# Designing an antibody Fv against late endosomal/lysosomal adaptor and MAPK and MTOR activator 4 from Strongyloidea

Target sequence (possibly one domain of the protein): MALDANFPFRWQIPDLCGYMVLSDGAILKSGGELSNRENIMPIIEKIMNMANLDVLPNTKFYQITVSYPEHFYAISQSGKYTYIVKRKVHA

Starting heavy chain (HC) and light chain (LC), each numbered sequentially: VH: EVQLVQSGPEVKKPGASIKVSCRASGYTSTNASYTWVRQAPGQGLEWMGWISPQSGNTNSAQKFQGRVTMTTDTSTSTAYMEVRSLRSDDTAVYYCARIEADLLEDTDSFYWGQGTLVTVSS VL: DIVMTQSPLSLPVTLGQPASISCRSSRGLVDSNGYRGLNWFQQRPGQSPRRLIHNASTRDSGVPDRFSGSGSRTDFTLKISRVEAEDVGVYYCMQTFDESPTFGQGTKVEIK

Backbone model:
Amino acid sequence: MALDANFPFRWQIPDLCGYMVLSDGAILKSGGELSNRENIMPIIEKIMNMANLDVLPNTKFYQITVSYPEHFYAISQSGKYTYIVKRKVHA
Amino acid sequence: EVQLVQSGPEVKKPGASIKVSCRASGYTSTNASYTWVRQAPGQGLEWMGWISPQSGNTNSAQKFQGRVTMTTDTSTSTAYMEVRSLRSDDTAVYYCARIEADLLEDTDSFYWGQGTLVTVSS
Amino acid sequence: DIVMTQSPLSLPVTLGQPASISCRSSRGLVDSNGYRGLNWFQQRPGQSPRRLIHNASTRDSGVPDRFSGSGSRTDFTLKISRVEAEDVGVYYCMQTFDESPTFGQGTKVEIK
Repeated sequence: MALDANFPFRWQIPDLCGYMVLSDGAILKSGGELSNRENIMPIIEKIMNMANLDVLPNTKFYQITVSYPEHFYAISQSGKYTYIVKRKVHA
Repeated sequence: EVQLVQSGPEVKKPGASIKVSCRASGYTSTNASYTWVRQAPGQGLEWMGWISPQSGNTNSAQKFQGRVTMTTDTSTSTAYMEVRSLRSDDTAVYYCARIEADLLEDTDSFYWGQGTLVTVSS
Repeated sequence: DIVMTQSPLSLPVTLGQPASISCRSSRGLVDSNGYRGLNWFQQRPGQSPRRLIHNASTRDSGVPDRFSGSGSRTDFTLKISRVEAEDVGVYYCMQTFDESPTFGQGTKVEIK
């Protein structure tokens, strides 16, 4: 099933393994390894809620990065949209 | 309106190295990569490789492996491509291109630098 | 590497008439999701390349509708419905189906 991971710009931005765009708790767009992964939405919400805790005065995150040895996830918000991207990293 | 401005033309002797810079401005997307393409005089386009400024990952065409290094400096929004051990057949215009994903529209955009002429002669 | 072969390599055209450029790949460029990793670029004399078509048939923003792309698997075509003087230049197909993109040899379009 590896051949079904492609999307229009996959090999023009080759480290981008997958992406998801959320609005109002729903998936608007998704591609690659994050295609229609509704099961990770509660996890993303928990991570964002922890980053928005009011213990840091006058701060709002621009991006949350969750890093692993061979990939990372970047979560960002712009307007009403939440963007989640998965990127490869060479170890 | 993304703009890419490359370093100016250079003349090099065989055996030297060249590092071409590509400064990007006017972009808002972080979902991007840089691609390097060269074109020898009177010849076609040749893909050299790509680099992700977010991950640092690169890949280069097999004929350039071992001779080409691609880097980025995120603080200056500049991509670099270095060719070592230059030969006369490395004489070409070297282009950088920035490819940006628009994840909401599920598409991409392709922006080109003006090209950098590198002449390798004894 | 996937080999991309263009024909013709030189294409003299008459203003206002159609033109057609072919590109053939050594491997199929269509995946099970219908993505076609084939792009067309235009390079006018003395200028940087410009992408015209991506995903085989989708025009980039700002590209005139006289340019159209078609094709499947290994055989792809760029058409110009009515050639204009500004269409002079070299046209390249490029596959982005795998991790090692490759260009065709180019087709030089000139007004006869």

All structures and effects on binding described here are computed rather than measured.

## 1. LC S32K

Changing LC Ser32 in CDR-L1 to lysine is predicted to leave binding about the same. Neither side chain makes a lasting contact with the target, so the added charge appears to have no partner. The starting design remains the reference.

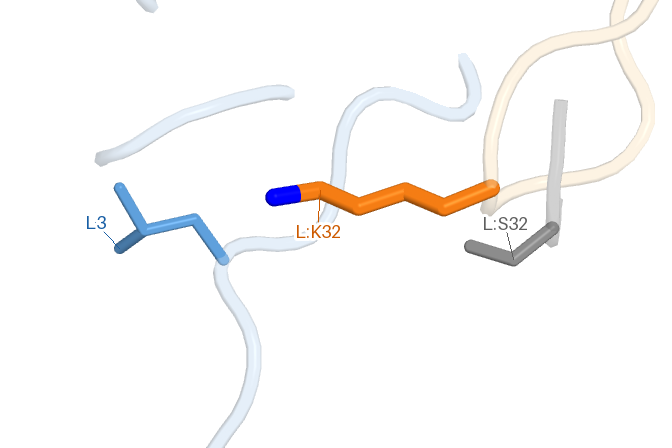
LC S32K near target Leu3, with the old binder superimposed on the new pose, the old side chain gray, the new one orange and target residues blue. In every panel, a dashed line is a polar contact in that particular model; the discussion ignores those that don't recur across predictions.

## 2. LC E99L

LC E99L, in CDR-L3, is computed to be neutral. The glutamate has no stable contact here, whereas leucine lies against target Met1, Leu3 and Pro14.

The pose also shifts. Target Arg87 trades its hydrogen bond with HC Asn31 for one with HC Ser52, HC Thr30 and Gln54 reach target Gln63 and Phe72, and LC Tyr35 leaves target Phe7. These gains and losses may cancel, and the change is not kept.

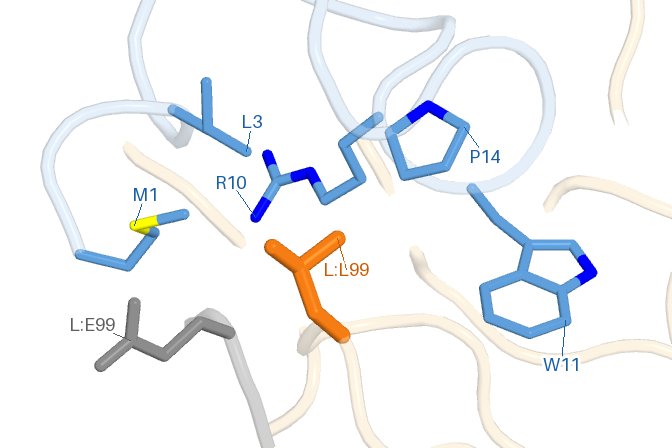
LC E99L with target Met1, Leu3, Arg10, Trp11 and Pro14.

## 3. LC Y35H

Histidine in place of LC Tyr35 makes little difference to predicted binding. Tyrosine rests on target Phe7 and Pro8, while the smaller ring only grazes Pro8. Elsewhere, HC Ser52 gains a hydrogen bond to target Arg87 and HC Asp106 a salt bridge with target Lys29, perhaps offsetting the lost packing. The reference keeps its tyrosine.

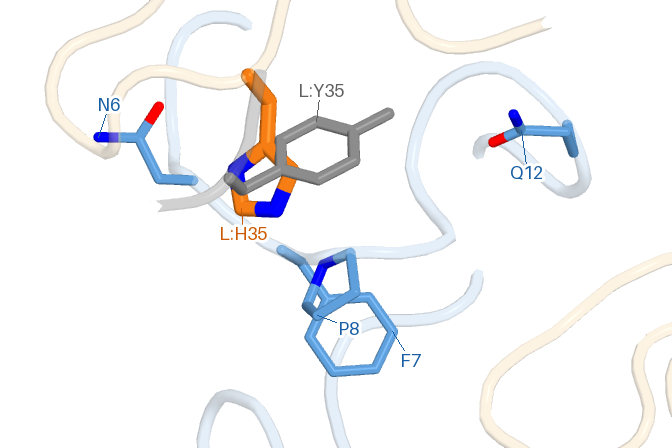
LC Y35H with target Asn6, Phe7, Pro8 and Gln12.

## 4. HC N57L

The HC N57L variant is predicted to bind better. In CDR-H2, asparagine hydrogen-bonds to the backbone of target Lys88 and His90 and touches Val89 and His90. Leucine gives up those bonds and packs against target Asp15, Lys88, His90 and Ala91, while LC Tyr35 loses contact with target Phe7.

Hydrogen bonds at an interface often just replace bonds to water, so covering this surface with a nonpolar side chain may be worth more. This variant becomes the reference.

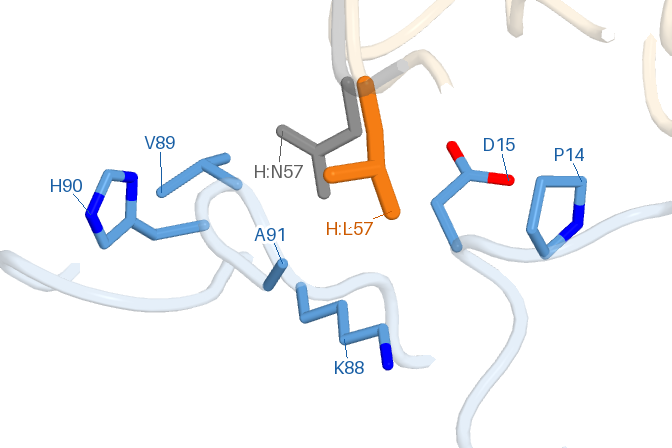
HC N57L with target Pro14, Asp15 and Lys88 through Ala91.

## 5. HC L104H

Replacing HC Leu104 in CDR-H3 with histidine is computed to be unfavorable. Both residues touch target Tyr81 and form a backbone hydrogen bond with target Lys29. Histidine adds a hydrogen bond to Tyr81 and contact with target Tyr83, although HC Ser33 loses its packing on target Ile13.

Extra contacts do not guarantee improvement: a flat, rigid ring may fit here less well than a branched aliphatic chain. Leucine stays.

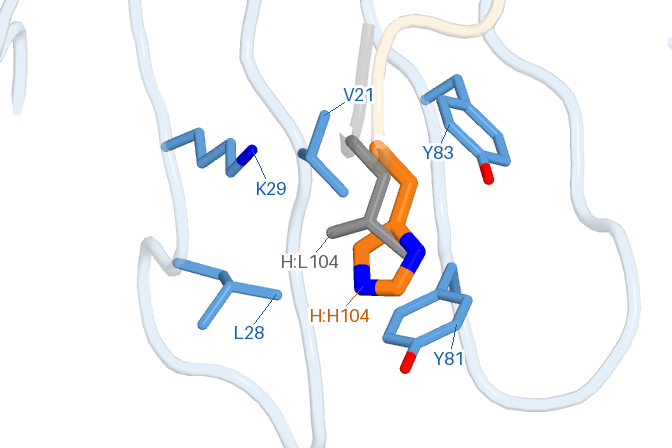
HC L104H with target Val21, Leu28, Lys29, Tyr81 and Tyr83.

## 6. LC E99M

With LC E99M, the Fv is predicted to bind worse. Methionine reaches target Pro14, where glutamate has no settled partner, but HC Asn31 loses its hydrogen bond to target Arg87 and HC Ser33 leaves target Ile13. As with leucine at this position, new nonpolar contact seems to come at a cost elsewhere. The change is dropped.

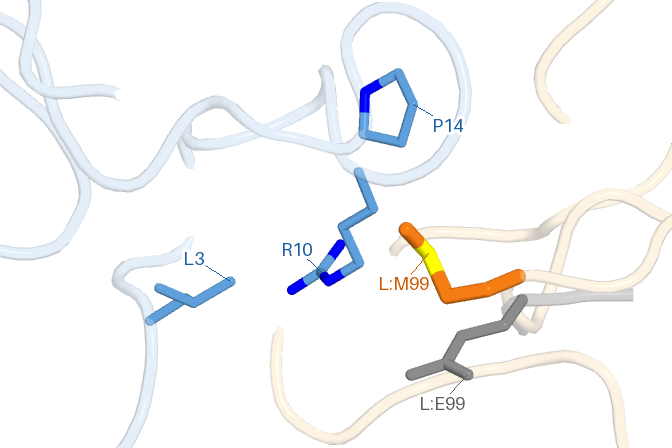
LC E99M with target Leu3, Arg10 and Pro14.

## 7. LC R27K

LC R27K has no appreciable computed effect. It preserves the positive charge at a CDR-L1 position where neither residue engages the target. The reference is unchanged.

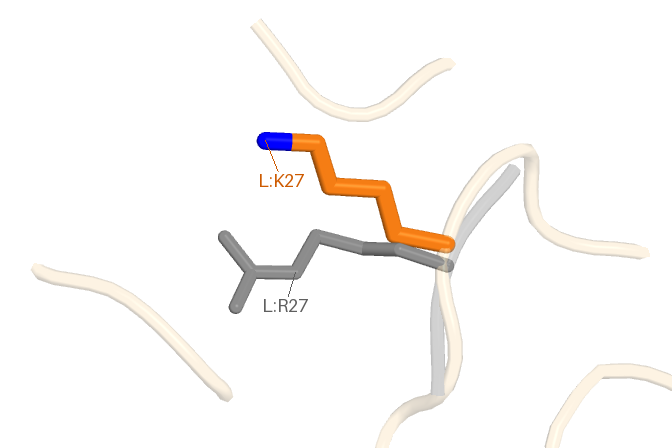
LC R27K, with the old binder superimposed on the new pose and no target residue close enough to draw.

## 8. HC S55E

Glutamate at HC position 55, in CDR-H2, is predicted to bind worse than serine. Ser55 hydrogen-bonds to target Asp15 and sits against Asp15 and Val89. Glutamate cannot ordinarily donate that bond and would repel the aspartate; it merely brushes target Phe72 and Arg87.

The pose moves, bringing LC Asp31 near the like charge of target Asp4. HC Asn31 gains packing on target Ile13 but loses its bond to Arg87, and HC Ser33 lets go of target Gln12 and Ile13. A small donor apparently suits this site, and serine is retained.

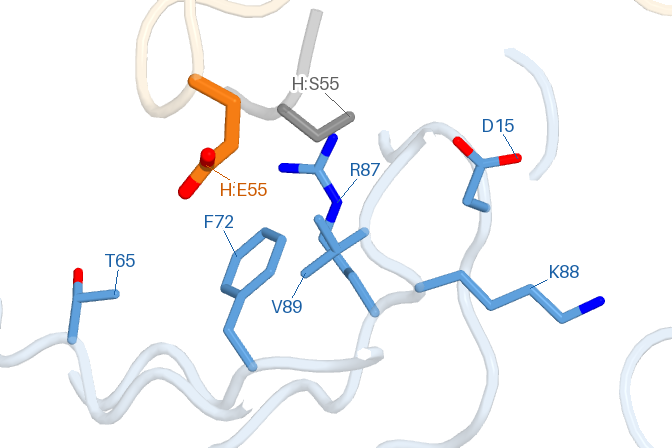
HC S55E with target Asp15, Thr65, Phe72, Arg87, Lys88 and Val89.

## 9. HC D106E

HC D106E, in CDR-H3, is computed to be favorable. In the reference, aspartate makes only marginal contact with target Tyr19 and Lys29. Glutamate packs against both, hydrogen-bonds to Tyr19 and forms a salt bridge with Lys29.

The charge is the same, so the likely benefit is reach: an extra methylene brings the carboxylate to its partners. The change joins HC N57L in the new reference.

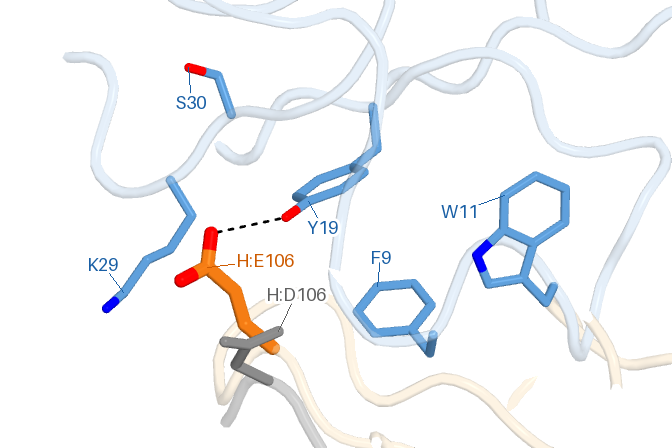
HC D106E with target Phe9, Trp11, Tyr19, Lys29 and Ser30.

## 10. HC L103E

The HC L103E variant is predicted to bind far worse. Leu103, in CDR-H3, nestles among target Phe9, Tyr19 and Tyr83. With glutamate, the complex cannot be modelled reliably, so its contacts are unknown. A plausible reason is the cost of stripping water from a charge to bury it among aromatic rings. The reference keeps leucine.

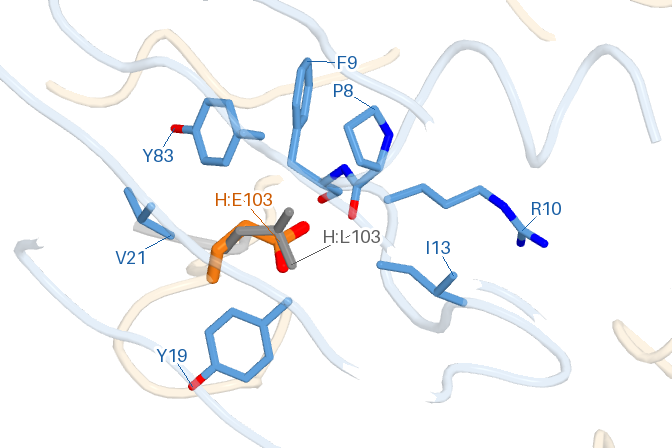
HC L103E with target Pro8, Phe9, Arg10, Ile13, Tyr19, Val21 and Tyr83.

## 11. HC L57Y

HC L57Y is predicted to bind about as well as the reference. Like leucine, tyrosine covers target Asp15, Lys88 and His90. It touches Val89 instead of Ala91 and adds a hydrogen bond to Lys88. Since both outgrow asparagine's nonpolar surface, broad packing seems to matter more here than hydrogen bonding. Leucine carries forward.

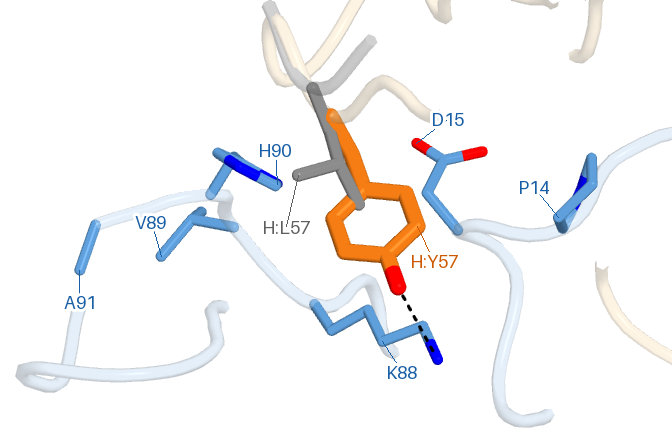
HC L57Y with target Pro14, Asp15 and Lys88 through Ala91.

## 12. LC P101R

Changing LC Pro101 in CDR-L3 to arginine is computed to be favorable. Proline has no persistent contact, while the long arginine hydrogen-bonds to the backbone of target Trp11.

HC Glu106 also gains a hydrogen bond to target Asn6 and packing on Pro8, and LC Asp31 forms a salt bridge with target Arg10. In exchange, HC Ser33 loses its bond to the target Gln12 backbone and HC Leu57 leaves target Asp15. The benefit may come from settling the target's N-terminal loop against the Fv. This variant becomes the reference.

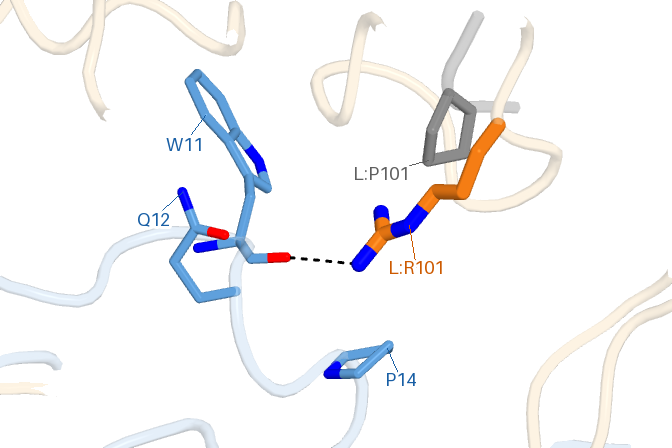
LC P101R with target Trp11, Gln12 and Pro14.

## 13. LC G37Q

LC G37Q, in CDR-L1, is predicted to bind worse. Glycine scarcely meets target Trp11, and glutamine packs against it. However, HC Glu106 loses target Asn6 and Pro8, and HC Leu57 loses target Ala91. A side chain here may nudge the target's loop away from its other partners. Glycine is kept.

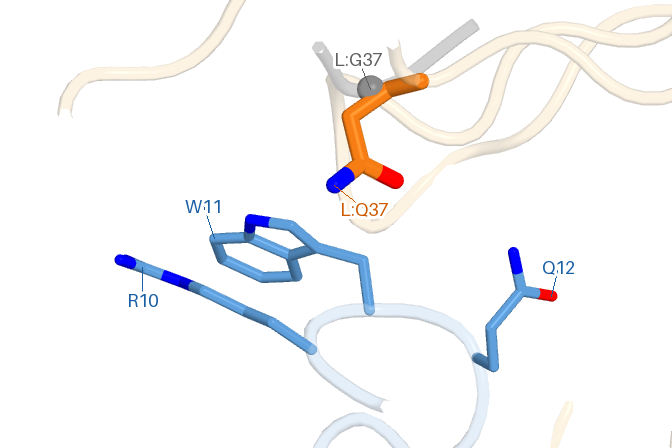
LC G37Q with target Arg10, Trp11 and Gln12.

## 14. LC T96L

Leucine in place of LC Thr96, in CDR-L3, is computed to be neutral. Threonine lightly touches target Trp11 and Gln12, and leucine packs more fully against both. The contacts do not explain why this brings no gain. The reference stands.

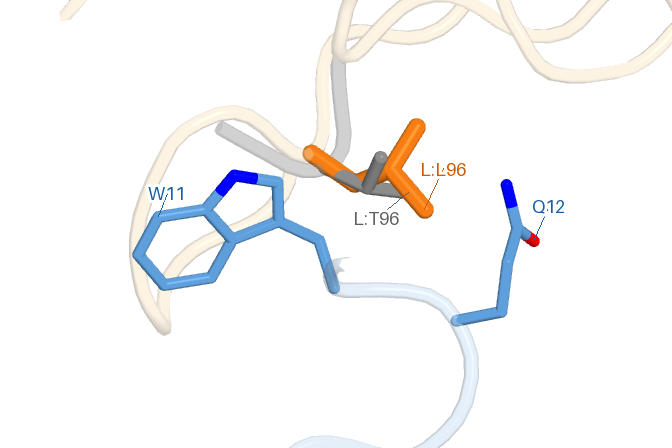
LC T96L with target Trp11 and Gln12.

## 15. LC G37S

The LC G37S change is computed to be unfavorable. Serine, like glycine, only skims target Trp11. HC Ser33 regains its bond to the target Gln12 backbone, and LC Tyr35 swaps a backbone hydrogen bond from target Ala5 to Pro8.

As with glutamine, HC Glu106 loses target Asn6 and Pro8. That even a small side chain does this suggests the site needs the space or backbone freedom of glycine, which stays.

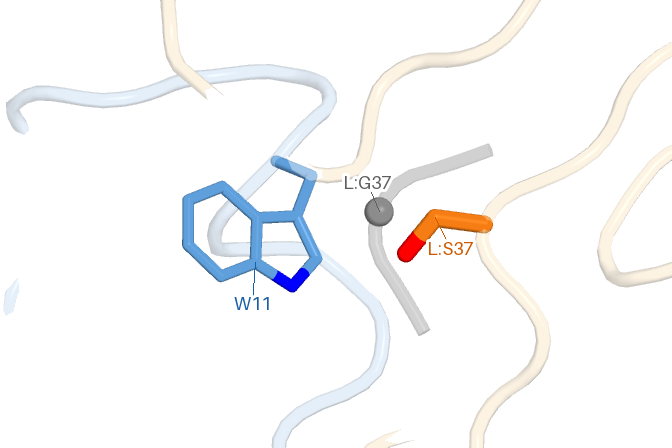
LC G37S with target Trp11.

## 16. LC T96R

With LC T96R, the Fv is predicted to bind far worse. Threonine sits at the edge of target Trp11 and Gln12, but the arginine variant yields no trustworthy arrangement of the complex. Since leucine is tolerated, arginine's charge or greater length is the likely problem. The change is discarded.

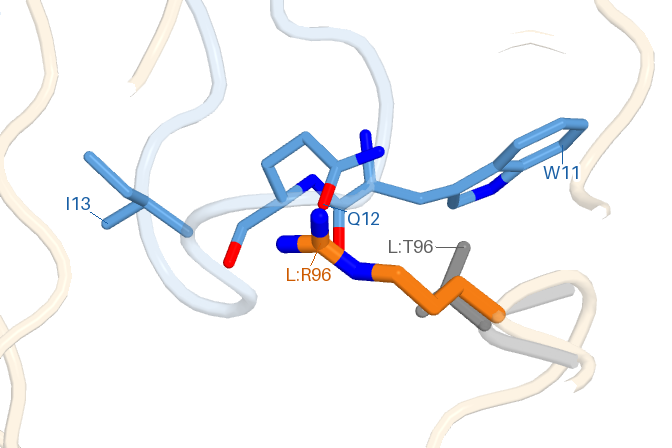
LC T96R with target Trp11, Gln12 and Ile13, the variant superimposed on the earlier design's pose.

## 17. LC T96V

LC T96V leaves predicted binding essentially unchanged. Valine, similar in shape to threonine, turns a light touch on target Trp11 into packing. HC Gln54 gains a hydrogen bond to target Arg87, while HC Leu57 loses target Ala91 and LC Tyr35 its bond to the target Ala5 backbone. The threonine hydroxyl appears dispensable, but removing it offers no advantage, so it remains.

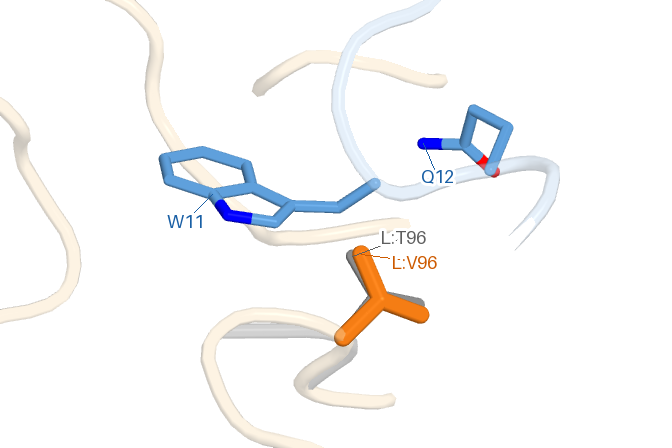
LC T96V with target Trp11 and Gln12.

## 18. HC L104F

The HC L104F variant is predicted to bind worse. Leucine and phenylalanine both rest on target Tyr81, so the contacts alone do not account for the difference. Together with the histidine result, this hints that ring shape, more than polarity, is the drawback. Leucine is retained.

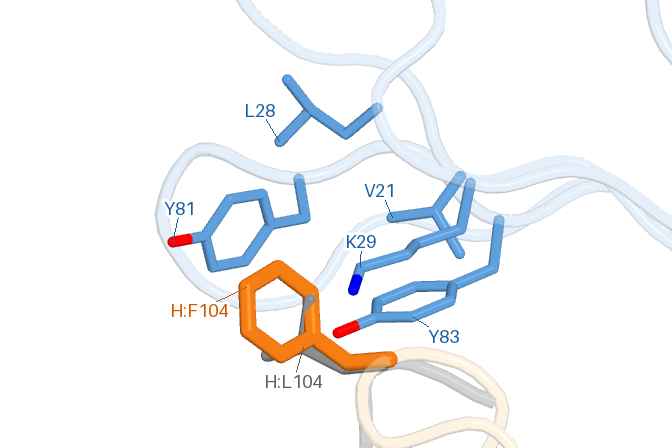
HC L104F with target Val21, Leu28, Lys29, Tyr81 and Tyr83.

## The resulting design

The best design combines HC N57L, HC D106E and LC P101R. It is predicted to bind far better than the starting Fv, and its interface is modelled with confidence.

Final sequences: VH: EVQLVQSGPEVKKPGASIKVSCRASGYTSTNASYTWVRQAPGQGLEWMGWISPQSGLTNSAQKFQGRVTMTTDTSTSTAYMEVRSLRSDDTAVYYCARIEADLLEETDSFYWGQGTLVTVSS VL: DIVMTQSPLSLPVTLGQPASISCRSSRGLVDSNGYRGLNWFQQRPGQSPRRLIHNASTRDSGVPDRFSGSGSRTDFTLKISRVEAEDVGVYYCMQTFDESRTFGQGTKVEIK

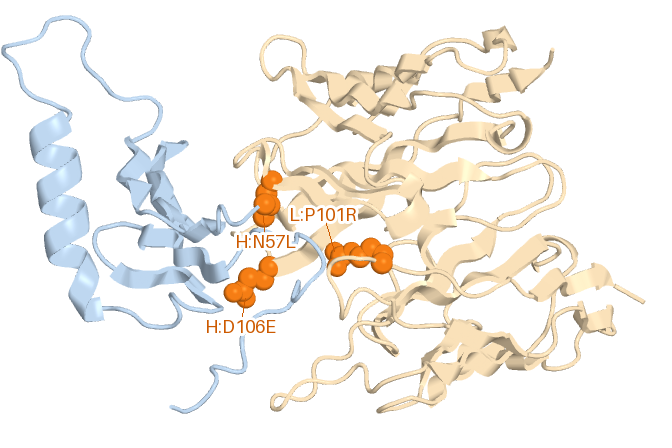
The final complex, with the target pale blue, the binder pale orange and the side chains that differ from the start as orange spheres.

## What this target wants from a binder

On the target's strands, the predictions favor aliphatic packing with a well-placed charge nearby. HC Leu103 fits between target Tyr19, Tyr83 and the loop residue Phe9, and HC Leu104 lies on target Tyr81. HC position 106 does best with an acid long enough to reach target Tyr19 and Lys29.

Around the target's C-terminus, they favor a large, mostly nonpolar residue at HC position 57, either leucine or tyrosine. Beside it, the small donors HC Ser52 and Ser55 hydrogen-bond to target Asp15.

Along the target's N-terminal loop, they favor arginine at LC position 101 to reach the Trp11 backbone, glycine at LC position 37, and an uncharged residue of modest size at LC position 96. In the final model, LC Asp31 pairs with target Arg10, LC Tyr35 lies along the loop, and LC Glu99 forms a salt bridge with target Lys88.

The predictions argue against glutamate at HC positions 55 and 103, rings at HC position 104, side chains at LC position 37, arginine at LC position 96 and methionine at LC position 99. The changes tried at LC positions 27 and 32, which make no lasting contact, offer no computed gain.